# Substitutions at the interface of a nanobody with ferrous iron transport protein A

The target is ferrous iron transport protein A from Bacillota.

Target sequence: MSSDVFLNQLKPGEEAVLIKISDTISTARRLAELGFLPGTKITCVLSKKSGETSAFDLRGTMIALRKEDSSQIAIHLLEGDNCRHDH

Starting nanobody, numbered sequentially along the chain: DVQLVESGGGSVQAGGSLRLSCAASGKTSSIKVMGWFRQAPGKEREGVAAGYRRIGRTYYADSVKGRFTVSLDNAENTVYLQMNSLKPEDTALYYCAASNDEFIDFNYPNDYDYWGQGTQVTVSS

This is the structural model for those sequences.
């Protein structure tokens, strides 16, 4: 069982770094042209309650992806960077 | 059921500034995103900037980042585009657009439900 996290699992407010886009995604080239490249930081901004579609902030752009695509994009979840420092 | 009316277009010299306004009327409570597109002669319509009402985020085309600022006045259902450091390449017909859906690509015209008539911006050398 993979320990990988996929983009469809990213909740609103959370940030991640893109690891890999599956070559089986029919729009993989278009996503790469939009900046879905390994090492790119991505933020989930909105998600439908069903999880079927989410909107993401990536390199200063906003795009919406369906679960069919986002479930095939591997990410590394980032923690704490989105929070204020109250120490 | 939503009407958009642009204003503020005109002619300026390169390096100048203009501020566009777009007022929405009708069933404005359904609007989730308001933004700006532009079309130069012989070119496709392109996204310029957009503001998302609920989350308060704004997005910009790379060509205008740092020069243009989009802002929303939700109480007056109005979107503004402050255009600074204008270049001749910014010459175009500027359209206001609005969407009832916030799950959209901000710069994709087909995702927007309502359109204004356009206001001309001309930037001379």
């Amino acid at each position: 069982m993979s320990s990988d996290v996929f983009l469809n699992q990213l909740k609103p407010g959370e940030e991640a770094v893109l690891i890999k886009i599956s070559d089986t995604i029919s729009t993989a080239r278009r996503l790469a042209e939009l900046g879905f490249l390994p090492g790119t930081k991505i933020t989930c901004v909105l998600s439908k309650k069903s999880g079927e579609t989410s909107a993401f902030d990536l390199r200063g752009t906003m795009i919406a992806l369906r679960k069919e695509d986002s479930s095939q994009i591997a990410i590394h979840l980032l923690e704490g960077d989105n929070c204020r420092h109250d120490h | 059921d939503v009407q958009l009316v642009e204003s503020g277009g005109g002619s300026v010299q390169a390096g100048g500034s203009l501020r566009l306004s777009c007022a929405a009327s009708g069933k404005t409570s359904s609007i989730k995103v308001m933004g700006w597109f532009r079309q130069a002669p012989g070119k496709e319509r392109e996204g310029v900037a957009a503001g998302y009402r609920r989350i308060g985020r704004t997005y910009y085309a790379d060509s205008v980042k740092g020069r243009f600022t989009v802002s929303l006045d939700n109480a007056e259902n109005t979107v503004y585009l402050q255009m600074n450091s204008l270049k001749p390449e910014d010459t175009a017909l500027y359209y206001c657009a609005a969407s009832n859906d916030e799950f959209i690509d901000f710069n994709y015209p087909n995702d927007y439900d309502y359109w204004g008539q356009g206001t001309q911006v001309t930037v001379s050398s």

All structures and effects on binding described here come from computation, not measurement.

## The binder's loops and the surface around target Met62

The first mutant carries Y52L in CDR2, where the binder's Tyr52 rests against target Met62. If Y52L is introduced, binding is predicted to be impaired relative to the starting design, which remains the reference, the best design so far. Leu52 keeps the contact and also reaches target Leu46, but binder Ile55 leaves target Val45, binder Phe106 leaves target Thr61, and binder Tyr59 loses its hydrogen bond to target Asp57. These indirect losses probably outweigh the local gain.

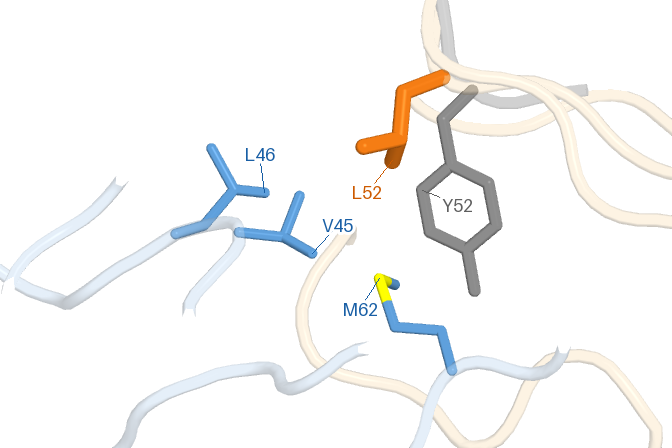
Y52L beside target Val45, Leu46 and Met62, with the old side chain in gray, the new one in orange and target residues in blue. In every panel, a dashed line is a polar contact in that particular model; the description keeps to bonds found in a majority of the models.

Y52L+F106L pairs that substitution with one in CDR3, where Phe106 lies against target Thr61 and Met62 and shares a backbone hydrogen bond with the latter. Predicted binding after Y52L+F106L is far weaker, and no reliable complex emerges. Since Y52L alone costs less, removing the second aromatic ring appears to deepen the loss in this sequence background.

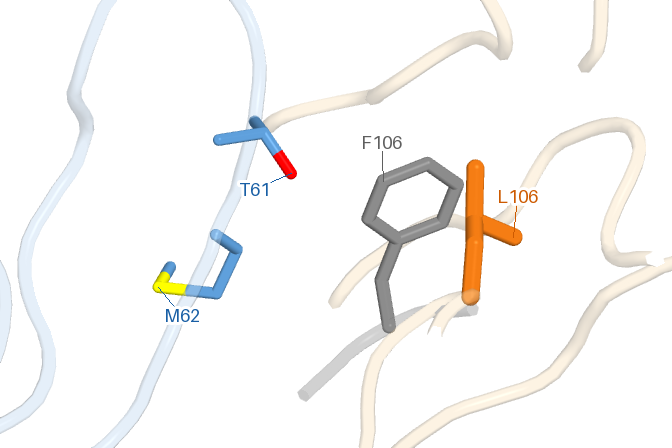
F106L near target Thr61 and Met62, with the mutant superimposed on the earlier design's pose.

In Y52L+R54S+D105N, the change at Tyr52 is joined by others at binder Arg54, which grazes target Leu46, and binder Asp105, which contacts target Ile63 and hydrogen-bonds to the backbone of Ala64. Once these substitutions are made, the binder is expected to grip the target more tightly, and this mutant becomes the reference.

Leu52 now meets target Leu46, Ser54 has no stable partner, and Asn105 keeps target Ile63 without the hydrogen bond. Binder Phe103 gains target Ala55 and binder Asn107 hydrogen-bonds to target Thr61, while binder Ile55 loses its packing against target Val45 and Leu46, as does Phe106 against Thr61. R54S, D105N or both more than offset Y52L, perhaps by letting CDR3 settle better along the target's strands.

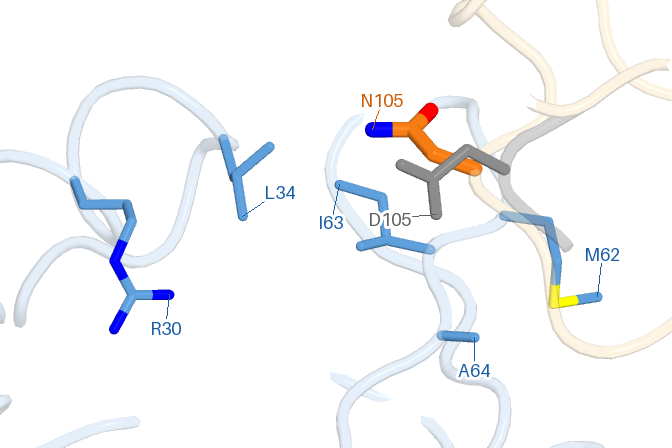
D105N among target Arg30, Leu34, Met62, Ile63 and Ala64.

S29F alters CDR1, where Ser29 makes no lasting contact with the target. The mutant's modelled grip is about as tight as before, and the reference is kept. Phe29 finds no partner either, which suggests that the position lies too far from the target for added bulk to matter.

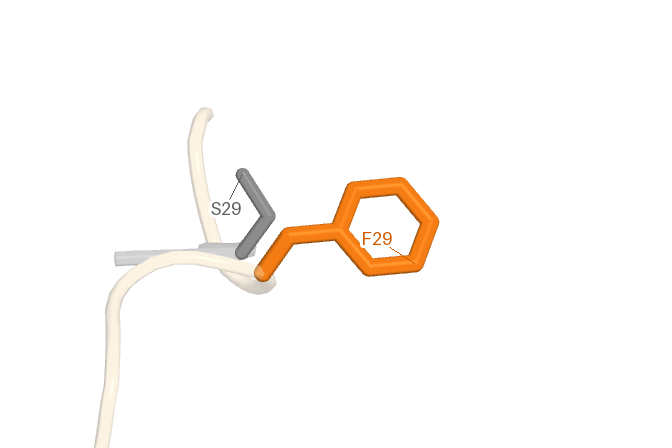
S29F, with no target residue near enough to be drawn.

## Contacts with the target's strands and helix

L52A+N105R shortens binder Leu52, which touches target Leu46, and lengthens binder Asn105, which touches target Ile63. If the pair is introduced, the prediction is a large impairment, and the binder cannot be placed with confidence. Alanine offers less nonpolar surface and arginine may be hard to accommodate beside the strand, so either could be responsible.

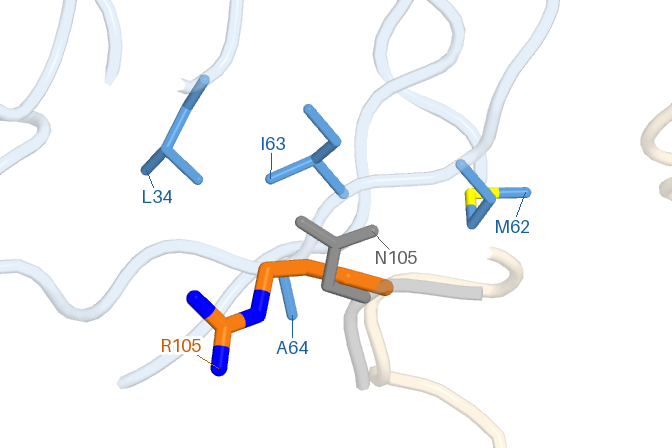
N105R overlaid on the earlier design's pose, with target Leu34, Met62, Ile63 and Ala64.

E102V replaces a CDR3 glutamate that leans on target Leu46. Computed binding after E102V is weaker, and the substitution is not retained. Val102 still touches the same leucine, so the contacts do not explain the loss. Glutamate's charge or flexibility may matter, even beside a nonpolar partner.

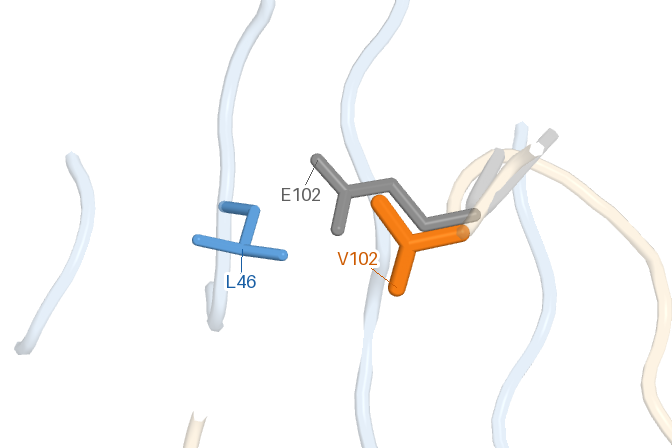
E102V next to target Leu46.

R57N+F103W+F106W spans CDR2 and CDR3. Binder Arg57 contacts target Val45 and forms a salt bridge with target Asp57; binder Phe103 covers target Leu46, Ser47, Lys48, Thr53, Ser54 and Ala55; and binder Phe106 holds target Met62. Once these substitutions are made, the binder is predicted to grip far more loosely than the reference does. Its position becomes uncertain. Asparagine cannot form the salt bridge and the tryptophans may crowd their sites, but these effects cannot be separated here.

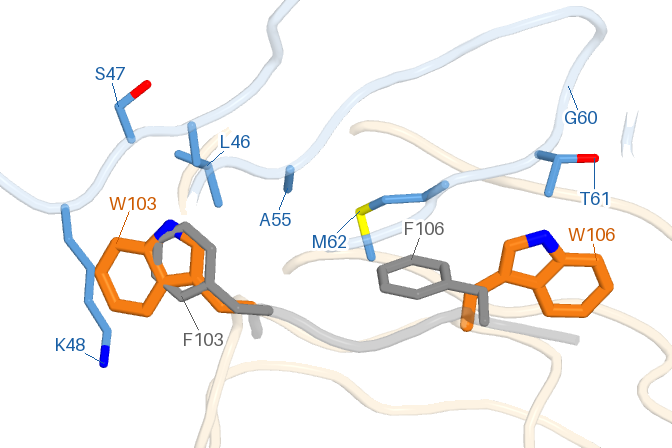
F103W+F106W with target Leu46, Ser47, Lys48, Ala55, Gly60, Thr61 and Met62.

L52V+N105Y+Y108F changes the binder residues that meet, respectively, target Leu46, Ile63 and the helical Leu34. This mutant's computed grip is far looser than that of the reference. Val52 shifts to target Met62, Tyr105 moves onto target Leu34 and Thr61, and Phe108 has no steady partner. Although binder Ile55 regains target Val45 and Leu46, binder Phe106 loses both its packing and its backbone bond with target Met62, and binder Asn107 loses its bond to target Thr61. Displacement of CDR3 from the strand, possibly by the bulky Tyr105, is a plausible cause.

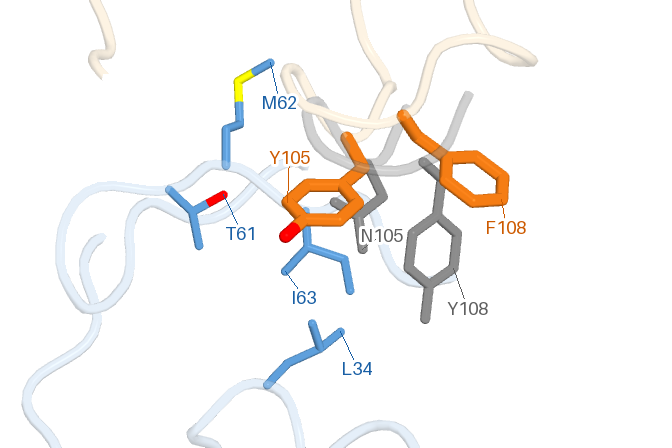
N105Y+Y108F with target Leu34, Thr61, Met62 and Ile63.

R53I+Y108D replaces binder Arg53, which has no persistent target contact, and binder Tyr108, which lies against target Leu34. If both are introduced, binding is predicted to improve, and the mutant becomes the new reference. Neither Ile53 nor Asp108 steadily touches the target, so direct contacts leave the gain unexplained. Both substitutions make the binder's net charge more negative, which might help at longer range, but neither can be credited alone.

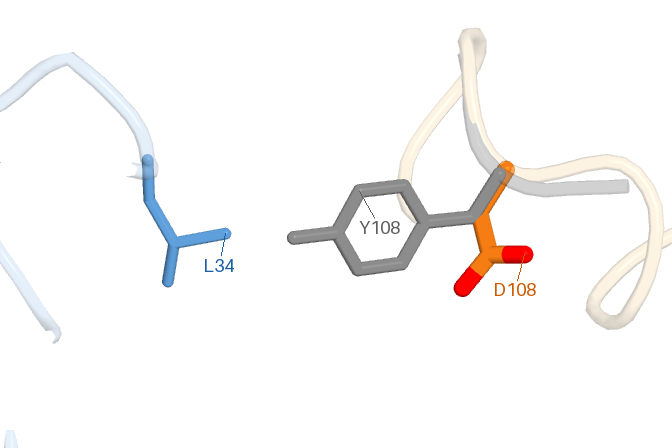
Y108D beside target Leu34.

## Side chains facing the target from Leu46 to Ala64

E102G+F103L alters adjacent CDR3 residues: Glu102 on target Leu46, and Phe103 across target Leu46 to Lys48 and Thr53 to Ala55. Predicted binding after E102G+F103L is far weaker, with no well-defined arrangement of the complex. Leucine may cover this broad patch less well than a flat ring, while glycine removes a side chain and may make the loop too mobile.

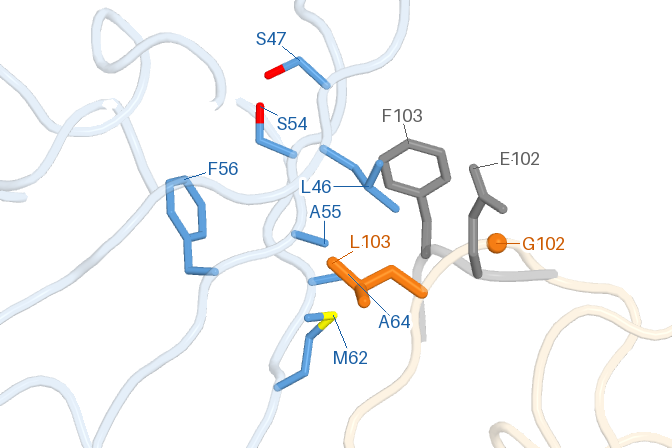
E102G+F103L superimposed on the earlier design's pose, with target Leu46, Ser47, Ser54, Ala55, Phe56, Met62 and Ala64.

Y59P replaces the CDR2 tyrosine that hydrogen-bonds to target Asp57 and lies over that residue, Gly60, Thr61 and Met62. Once Y59P is made, the binder is expected to hold the target far more loosely than the reference does. No trustworthy binding geometry remains. Proline lacks both the aromatic ring and the hydroxyl and also constrains the backbone, so lost contacts and local distortion may both contribute.

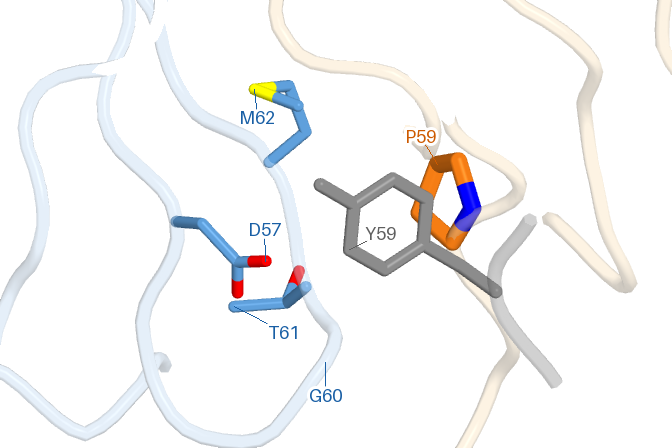
Y59P with target Asp57, Gly60, Thr61 and Met62.

I55F+F103D+N105V changes the broadly engaged binder Phe103 together with Ile55, which only brushes target Val45, and Asn105, now in light contact with target Leu34 and Met62 to Ala64. The mutant's predicted grip is far looser than before, and its contacts cannot be assigned. Burying aspartate where a phenyl ring sat would probably be costly, although the other substitutions may share the blame.

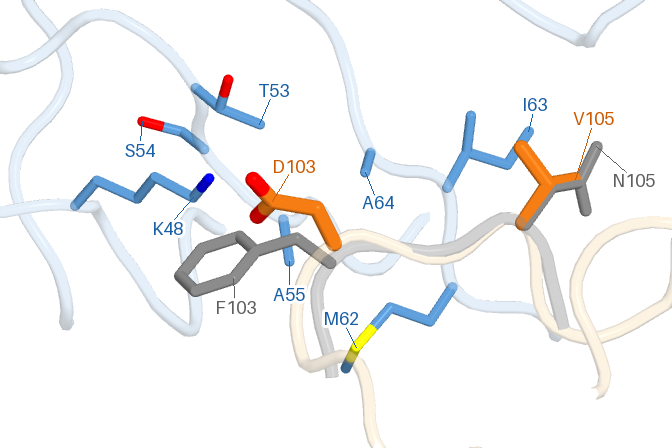
F103D+N105V laid over the earlier design's pose, with target Lys48, Thr53 to Ala55 and Met62 to Ala64.

N105M changes only that lightly engaged binder asparagine. If it is introduced, the computed result is a large impairment, without a dependable model of the complex. Light contact therefore need not mean that a position is free to vary. A small polar residue may support the shape of the loop, a reading consistent with the mutants carrying arginine, tyrosine or valine here.

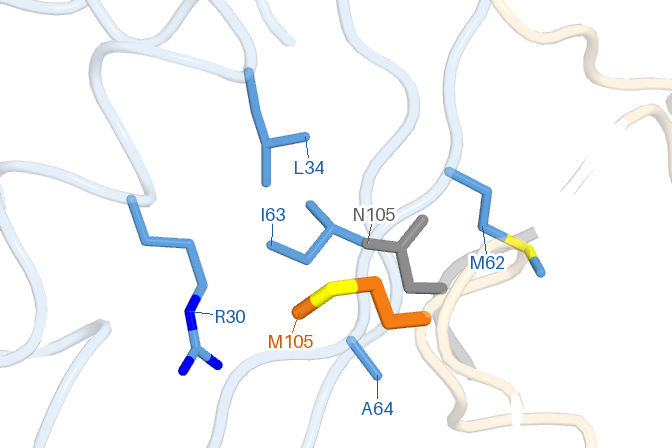
N105M among target Arg30, Leu34, Met62, Ile63 and Ala64.

## The target's turn between Asp57 and Met62

Y59Q+E102F+F106W replaces binder Tyr59 over this turn, binder Glu102 at target Leu46 and binder Phe106 at target Met62. Modelled binding after these substitutions is far weaker, and the binder has no clear placement. Glutamine can form hydrogen bonds but lacks tyrosine's flat surface, and the larger CDR3 side chains may not fit. Their separate contributions are unknown.

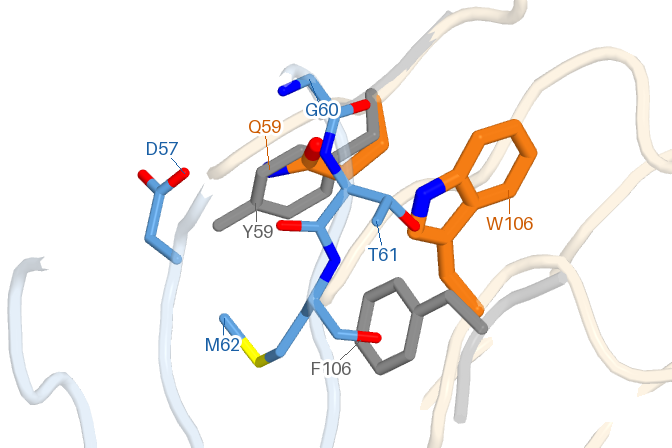
Y59Q+F106W overlaid on the earlier design's pose, with target Asp57, Gly60, Thr61 and Met62.

R57N+Y59F alters the binder's polar partners of target Asp57: the salt-bridging Arg57 and the hydrogen-bonding Tyr59. Once the pair is made, the binder is predicted to grip far more loosely than the reference does, and no convincing complex is found. Phenylalanine preserves the ring, so aromatic packing at binder position 59 seems insufficient when the hydroxyl and the neighboring positive charge are both gone.

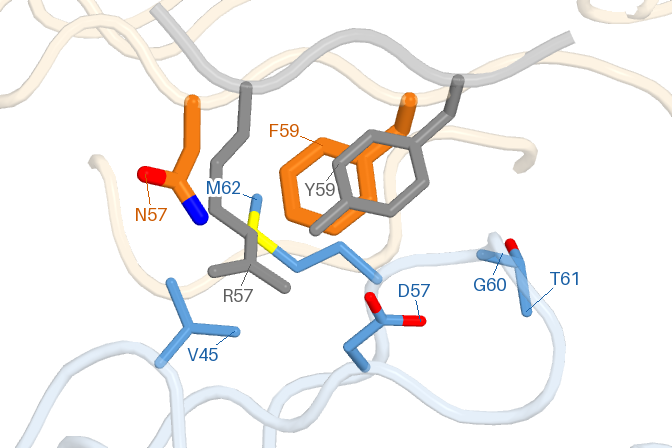
R57N+Y59F with target Val45, Asp57, Gly60, Thr61 and Met62.

F106L on its own replaces the binder phenylalanine that rests on target Met62 and pairs with its backbone. The mutant's predicted grip is tighter than before, and it becomes the reference. Leu106 preserves both interactions, while binder Leu52 leaves target Leu46 and binder Tyr59 leaves target Gly60, so the contacts offer no clear reason for the gain.

The same substitution was unfavorable when accompanied only by Y52L. The binder now also carries R53I+R54S+D105N+Y108D, and this background may position CDR3 so that a smaller nonpolar side chain fits better.

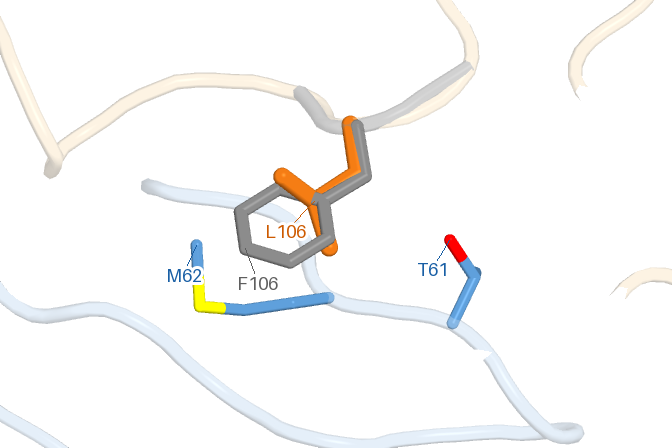
F106L beside target Thr61 and Met62.

I55Y+Y59D+E102K replaces binder Ile55 and Glu102, both now against target Leu46, and binder Tyr59, which meets target Asp57, Thr61 and Met62. If these are introduced, binding is expected to be greatly impaired, and the docking is unresolved. Asp59 would put a negative charge near target Asp57 in place of a hydrogen-bond donor. Repulsion is plausible, though the bulk of Tyr55 and the reversed charge of Lys102 may also count.

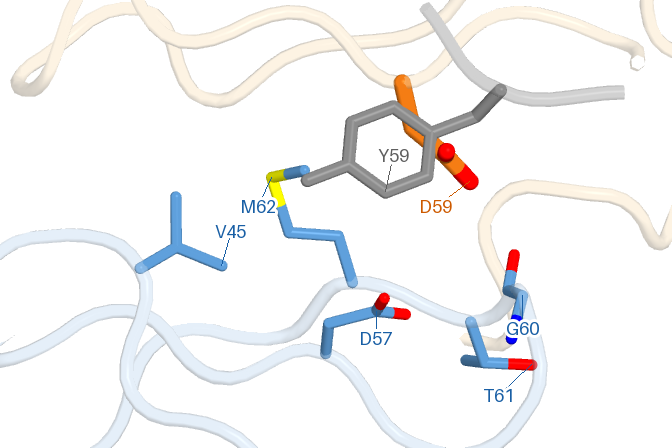
Y59D with target Val45, Asp57, Gly60, Thr61 and Met62.

R57G removes the binder side chain that lies along target Val45 and pairs with the charge of target Asp57. Predicted binding after R57G is far weaker, and the bound orientation is uncertain. This single substitution shows that the arginine matters in its own right, probably through its salt bridge and packing, although glycine may also loosen the backbone.

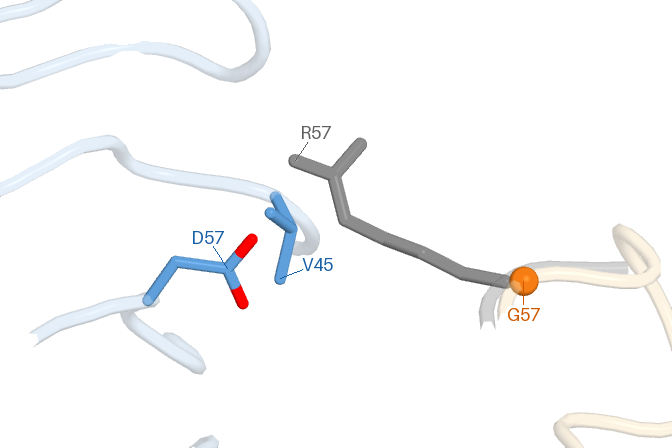
R57G superimposed on the earlier design's pose, with target Val45 and Asp57.

## The interface as a whole

The best design overall carries Y52L+R53I+R54S+D105N+F106L+Y108D. It is predicted to bind far better than the starting nanobody, and its interface is modelled with confidence.

Final sequence: DVQLVESGGGSVQAGGSLRLSCAASGKTSSIKVMGWFRQAPGKEREGVAAGLISIGRTYYADSVKGRFTVSLDNAENTVYLQMNSLKPEDTALYYCAASNDEFINLNDPNDYDYWGQGTQVTVSS

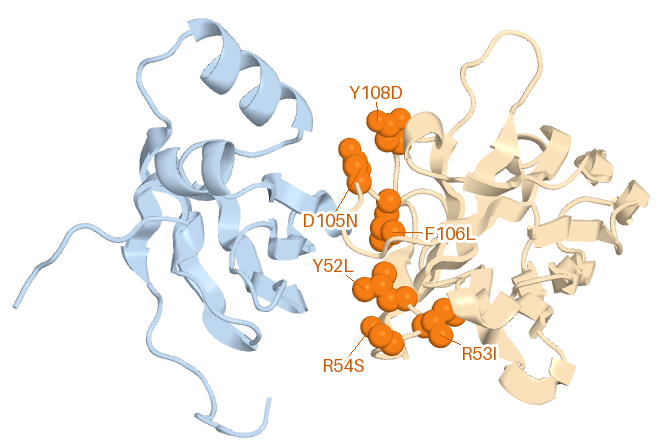
The whole final complex, with the target in pale blue, the binder in pale orange and the side chains that differ from the start as orange spheres.

The predictions favor a binder that engages the target's strands with both CDR2 and CDR3. In CDR2, they favor a long, positive side chain at position 57 and a tyrosine at 59. Both interact with target Asp57, with the arginine also lying against target Val45 and the ring covering target Thr61 and Met62. The nonpolar Leu52 and Ile55 flank them, touching target Met62 and Leu46 respectively, though neither is shown to be the best choice there.

In CDR3, the predictions favor glutamate over valine at 102, a phenyl ring at 103 across target Leu46 to Lys48, Thr53 and Ser54, and a small polar residue at 105 beside target Ile63. Position 106 suits a moderately sized nonpolar residue, with leucine preferred in the final background. The loop is held by backbone hydrogen bonds from binder Ile104 to target Ala64 and from binder Leu106 to target Met62, and by a hydrogen bond between binder Asn107 and target Thr61.

The predictions disfavor removing the partners of target Asp57 or placing a large or nonpolar residue at binder position 105. Replacing Phe103 or putting tryptophan at 106 also fares poorly, although these changes occur only in combinations. Binder positions 29, 53, 54 and 108 appear freer to vary, and the favored design carries less positive charge at this periphery.